# Tuning a nanobody against a minor tail protein

Target, a minor tail protein or one domain of it: MSLRTFKQDPDAVLDYTLNWASWLAPGDTITSATATVSPSGGLTVGTVSNTVDAVTVWVQAGTAGNKYDVTVHVITNGGREDDRTFTVEIKEM

Starting nanobody: QLQLVESGGGLVQAGGSMRLSCAASRNIIDYIMGWHRQAPGKQRELVAKIDGGRPDYADSVKGRFTISRDNTKNTVYLQMNSLKVEDTAVYYCAADDRYTYEEYWGQGTQVTVSS

Residues are numbered sequentially along each chain, not by an antibody scheme. The site includes the target's N-terminal stretch, from Met1 to Phe6, along with strand residues Asn19 and Arg84 and helical Ser22.

The nanobody surrounds target Leu3 with Ile32, His36, Leu46, Lys49 and Asp96, while its CDR3 loop reaches target Arg4, Phe6, Asn19, Ser22 and Arg84. All structures and outcomes here are computed predictions, not measurements. Each trial mutates the working design, meaning the best nanobody so far.

## Trial 1: arginine 98 to tyrosine, glutamate 102 to leucine

Incorporating these mutations is predicted to reduce affinity. Arg98 only grazes target Arg4, but Glu102 rests against target Asn19 and hydrogen-bonds to the backbone of Ser22. A leucine side chain cannot make that bond. The variant has no reliable placement, however, and neither mutation can be blamed alone.

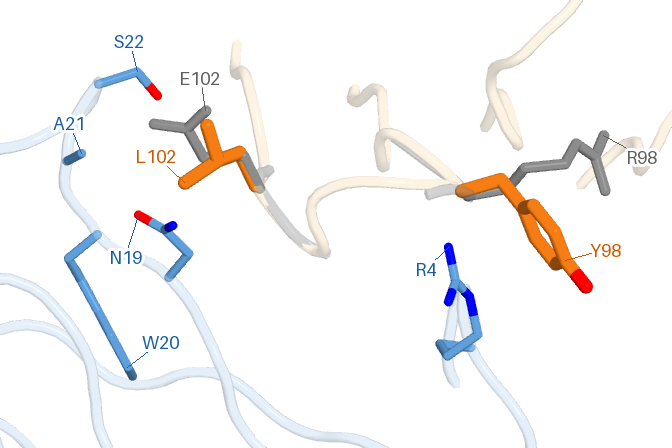
Arginine 98 to tyrosine and glutamate 102 to leucine overlaid on the earlier pose, with old side chains gray, new ones orange, and target Arg4, Asn19 and Ser22 blue. The close-ups each come from a single predicted structure, whose polar contacts are dashed; the discussion ignores those that don't recur across predictions.

## Trial 2: glutamate 102 to aspartate

In simulations of the complex, the aspartate variant is predicted to bind less favorably than the working design, and its position is uncertain. Aspartate keeps the charge but is one methylene shorter, so in this sequence background it may reach the backbone of target Ser22 less easily.

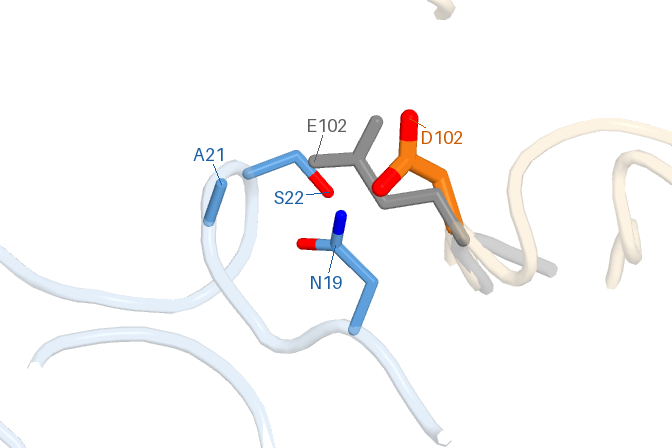
Glutamate 102 to aspartate overlaid on the earlier pose, near target Asn19, Ala21 and Ser22.

## Trial 3: lysine 49 to arginine, tyrosine 104 to leucine

This variant is expected to bind less strongly than the working design. Lys49, in CDR2, lies against target Met1 and Leu3 and hydrogen-bonds to the backbone of Ser2 and Leu3. Tyr104 touches target Ser22. Arginine's broader tip may fit the backbone poorly, but the paired mutations and an unsettled complex leave the cause open.

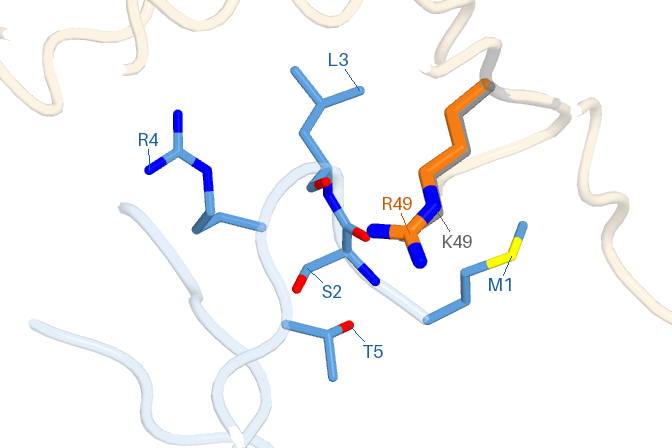
Lysine 49 to arginine overlaid on the earlier pose, beside target Met1 through Thr5.

## Trial 4: glutamate 102 to threonine

Introducing threonine is predicted to lower binding, and no dependable complex emerges. Short, branched and neutral, threonine may be unable to reproduce glutamate's contacts with target Asn19 and Ser22.

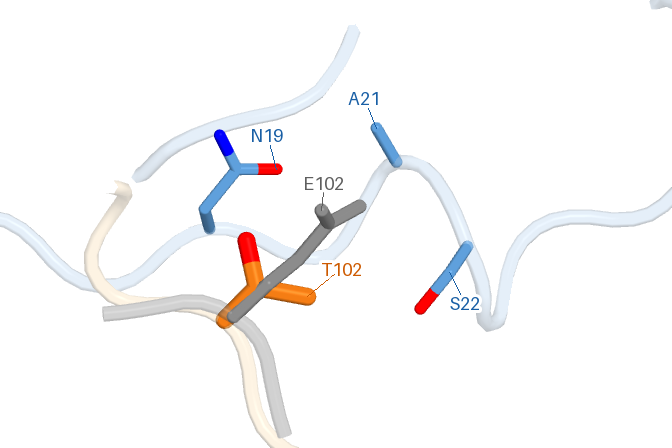
Glutamate 102 to threonine overlaid on the earlier pose, near target Asn19, Ala21 and Ser22.

## Trial 5: aspartate 96 to threonine, arginine 98 to aspartate

For predicted binding, this pair is harmful. Asp96 contacts target Leu3 and Arg4 and forms a salt bridge with the latter, which neutral threonine cannot do. A new acid at position 98 apparently does not compensate, although the variant's contacts cannot be read with confidence.

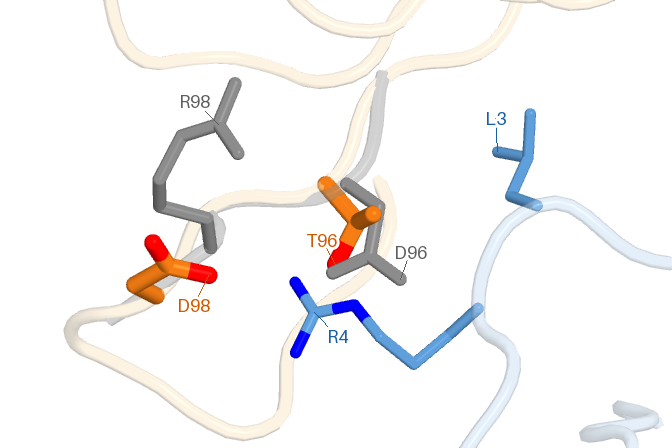
Aspartate 96 to threonine and arginine 98 to aspartate overlaid on the earlier pose, near target Leu3 and Arg4.

## Trial 6: glutamate 103 to valine

Incorporating valine is predicted to boost affinity. Glu103 lies against target Arg84, forms a salt bridge with it, and hydrogen-bonds through its own backbone to target Ser22. Valine gives up the salt bridge but keeps the packing and the backbone bond. The nanobody's Gln1 also loses contact with target Ser22.

These losses do not explain the gain. One possibility is that compact, beta-branched valine steadies an extended backbone in this part of CDR3. Val103 joins the working design.

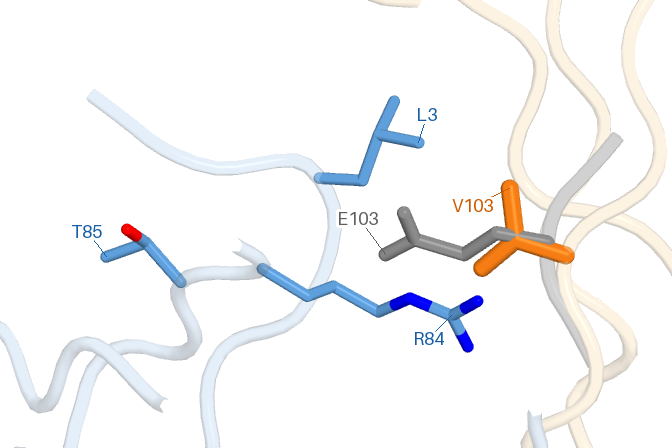
Glutamate 103 to valine, with target Leu3, Arg84 and Thr85.

## Trial 7: tyrosine 57 to valine, glutamate 102 to aspartate

In simulations, this variant is predicted to bind far more favorably than the working design. Position 57 only brushes target Met1, before and after. In the Val103 background, Glu102 contacts target Asn19 and Ser22 and hydrogen-bonds to both the backbone and side chain of Ser22. Aspartate preserves all of this.

The contacts change elsewhere. The backbone of nanobody Tyr101 gains hydrogen bonds to the backbone of target Asn19 and to target Arg84, while Asp96 stops packing against target Arg4 but keeps its salt bridge. The shorter acid may draw the loop closer. Yet the same mutation was unfavorable in trial 2, so any benefit from it presumably depends on Val103, Val57 or both. Neither new mutation can take sole credit, and both are carried forward.

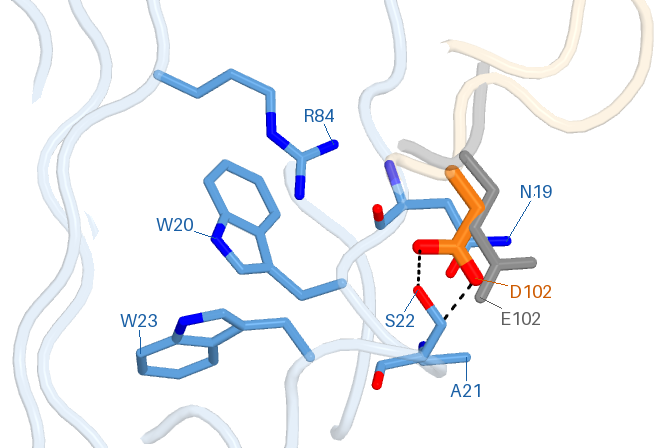
Glutamate 102 to aspartate, with target Asn19 through Trp23 and Arg84.

## Trial 8: glycine 34 to tyrosine, arginine 98 to leucine

This variant is expected to bind much less strongly than the working design. Gly34 and Arg98 have only marginal contact with target Leu3 and Arg4, respectively, and their replacements cannot be placed reliably. A tyrosine ring could crowd Leu3, though its effect is not separated from that of Leu98.

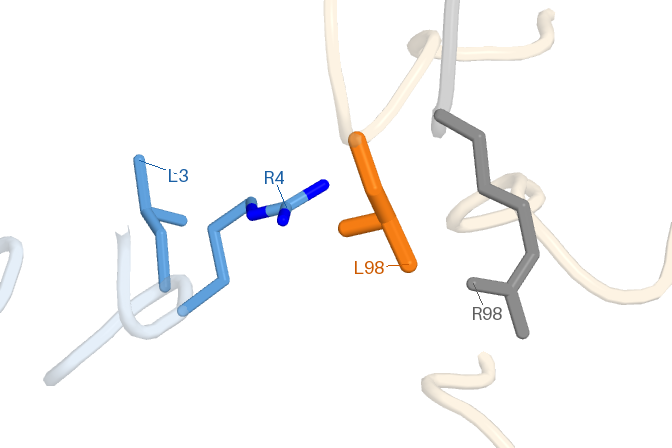
Arginine 98 to leucine, with target Leu3 and Arg4.

## Trial 9: tyrosine 104 to leucine

Introducing leucine is predicted to leave binding about the same. It rests on target Ser22 as tyrosine does, suggesting that the ring is dispensable. Asp102 gains a hydrogen bond to the backbone of target Ala21, while Val103 loses its backbone bond to target Ser22. The working design keeps Tyr104.

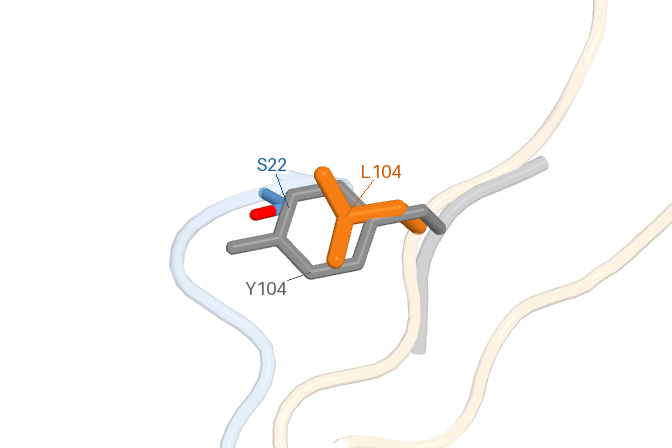
Tyrosine 104 to leucine, with target Ser22.

## Trial 10: glycine 34 to threonine

For computed binding, threonine here is very harmful, and the complex becomes uncertain. Gly34, in CDR1, hardly touches target Leu3, but its lack of a side chain may leave room for that leucine to settle among the surrounding nanobody residues.

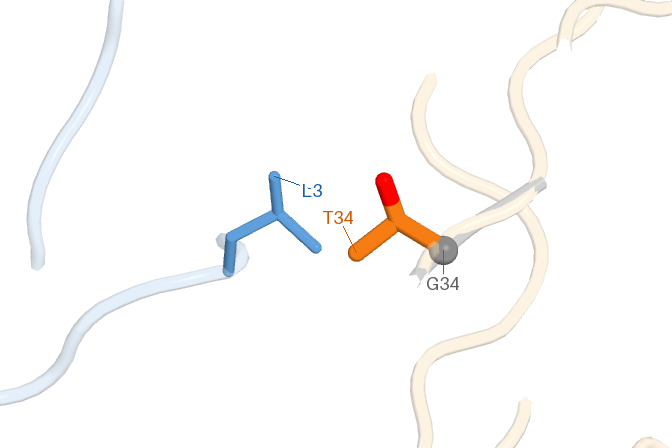
Glycine 34 to threonine overlaid on the earlier pose, beside target Leu3.

## Trial 11: aspartate 96 to glutamate

Incorporating glutamate is predicted to reduce affinity sharply. Asp96 sits against target Leu3 while pairing with target Arg4. Glutamate offers the same charge but yields no trustworthy arrangement, which suggests that side-chain length matters in this space.

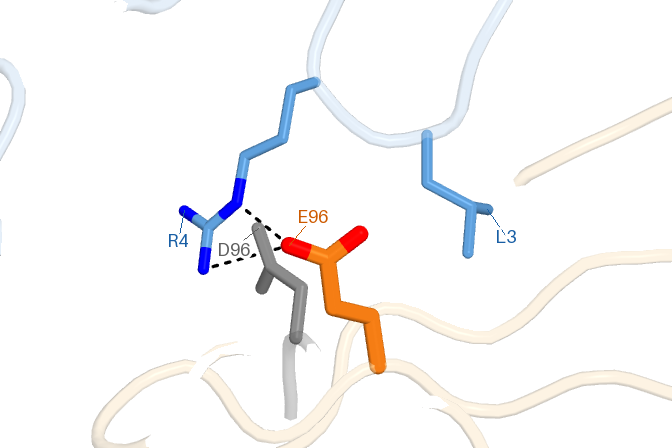
Aspartate 96 to glutamate, with target Leu3 and Arg4.

## Trial 12: valine 103 to tyrosine

In simulations, the tyrosine variant is predicted to bind less favorably than the working design. Tyr103 still contacts target Arg84 and now reaches target Leu3, but its backbone bond to target Ser22 is gone. Nanobody His36 also loses contact with Leu3. The large ring seems to gain its contact by disturbing existing ones.

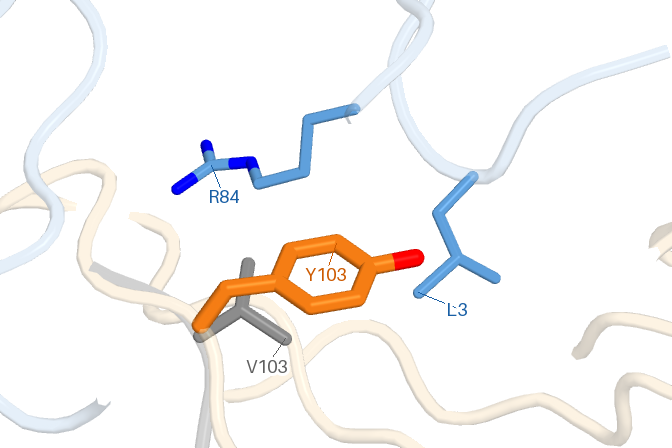
Valine 103 to tyrosine, with target Leu3 and Arg84.

## Trial 13: isoleucine 32 to valine, threonine 100 to glutamate

This variant is expected to bind less strongly than the working design. Val32 keeps isoleucine's contacts with target Leu3 and Arg4, and position 100 stays at the fringe of target Asn19. Target Arg4 gains packing from Asp96 and a hydrogen bond from the backbone of Arg98, but Lys49 loses its bond to the backbone of target Leu3. That loss may outweigh the gains, though it cannot be traced to either mutation.

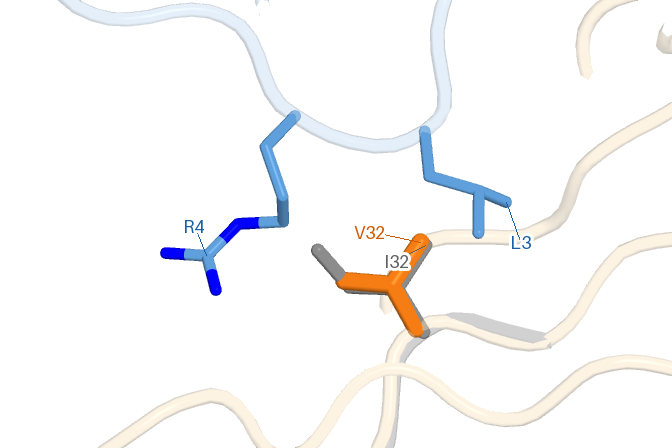
Isoleucine 32 to valine, with target Leu3 and Arg4.

## Trial 14: aspartate 96 to glycine

Introducing glycine is predicted to lower binding greatly. It removes the side chain that touches target Leu3 and balances the charge of target Arg4, and it may also loosen CDR3. No well-defined complex is available to distinguish these effects.

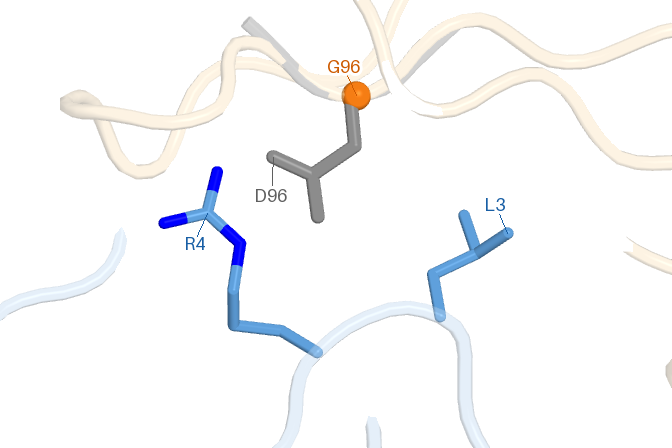
Aspartate 96 to glycine overlaid on the earlier pose, near target Leu3 and Arg4.

## Trial 15: lysine 49 to asparagine

For modelled binding, asparagine here is strongly detrimental and leaves the nanobody's placement in doubt. Lysine's long chain lies against target Leu3, and its amino group donates hydrogen bonds to the backbone of target Ser2 and Leu3. Asparagine can also donate, but it is uncharged and probably too short.

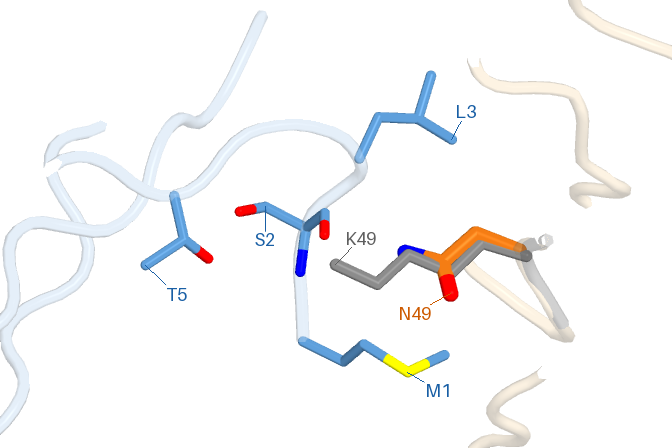
Lysine 49 to asparagine overlaid on the earlier pose, near target Met1, Ser2 and Leu3.

## Trial 16: glycine 34 to arginine, aspartate 96 to glutamate

Incorporating both mutations is predicted to reduce affinity severely, with no reliable new contacts to inspect. Both add bulk near target Leu3, and Arg34 could bring positive charge toward target Arg4. Glu96 is already very unfavorable alone, so this shows only that Arg34 does not rescue it.

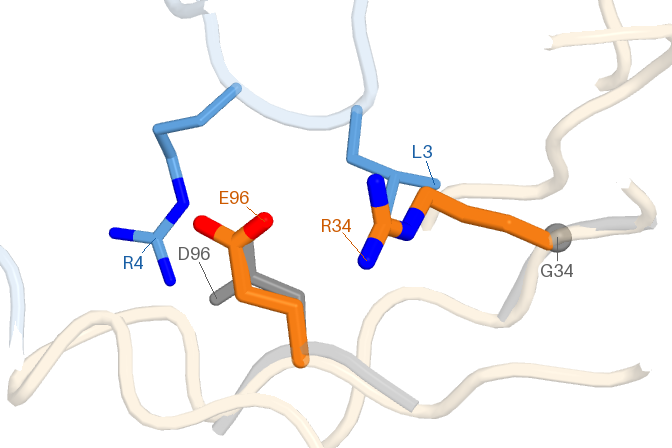
Glycine 34 to arginine and aspartate 96 to glutamate overlaid on the earlier pose, near target Leu3 and Arg4.

## Trial 17: valine 57 to isoleucine, tyrosine 101 to alanine

In simulations, this variant is predicted to bind far less favorably than the working design and finds no convincing orientation. Val57 scarcely reaches target Met1, whereas Tyr101 lies against target Arg4 and Phe6 and bonds through its backbone to target Asn19 and Arg84. An aromatic ring suits both arginine's flat cation and a phenyl group. Its loss is the likelier cause, although the mutations are not tested separately.

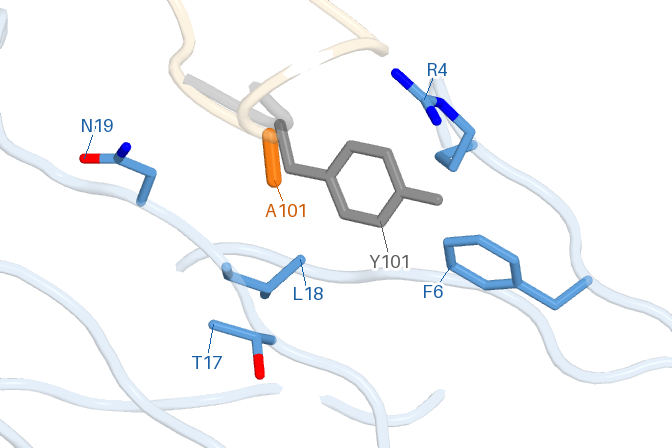
Tyrosine 101 to alanine overlaid on the earlier pose, near target Arg4, Phe6 and Asn19.

## The resulting design

The best design comes from trial 7 and combines tyrosine 57 to valine, glutamate 102 to aspartate and glutamate 103 to valine. It is predicted to bind far better than the starting nanobody. Its interface is confidently modelled and also includes a salt bridge between framework Arg44 and target Asp82.

Final nanobody: QLQLVESGGGLVQAGGSMRLSCAASRNIIDYIMGWHRQAPGKQRELVAKIDGGRPDVADSVKGRFTISRDNTKNTVYLQMNSLKVEDTAVYYCAADDRYTYDVYWGQGTQVTVSS

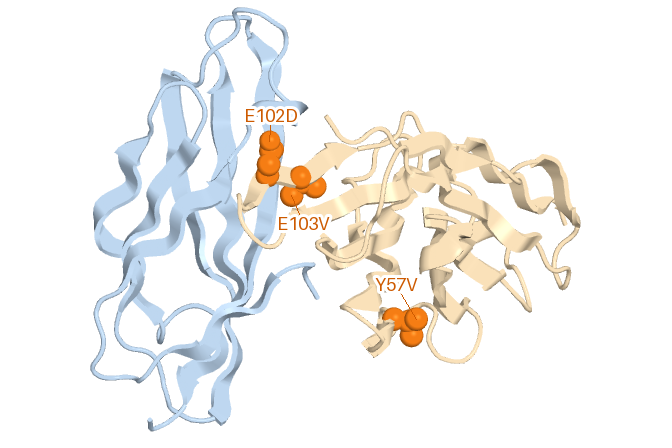
The whole final complex, with the target pale blue, the nanobody pale orange and the side chains that differ from the start as orange spheres.

## What this target wants from a binder

The predictions favor a close fit around target Leu3 and Arg4. On the nanobody, this means a short acid at 96, a lysine at 49 that reaches the target backbone, and glycine at 34. Ile32, His36 and Leu46 complete the packing around Leu3, and the aromatic Tyr101 appears worth keeping against target Arg4 and Phe6.

Along target Asn19, Ser22 and Arg84, they favor a CDR3 that lies close enough to form backbone hydrogen bonds. Valine is preferred to glutamate or tyrosine at 103, and aspartate suits 102 in the company of Val103 and Val57. Position 104 accepts either tyrosine or leucine.

The predictions argue against adding bulk at 34, lengthening or removing the acid at 96, shortening the side chain at 49, or placing a large ring at 103. They also caution against judging a mutation in only one background, since Asp102 is unfavorable on its own yet belongs to the best combination.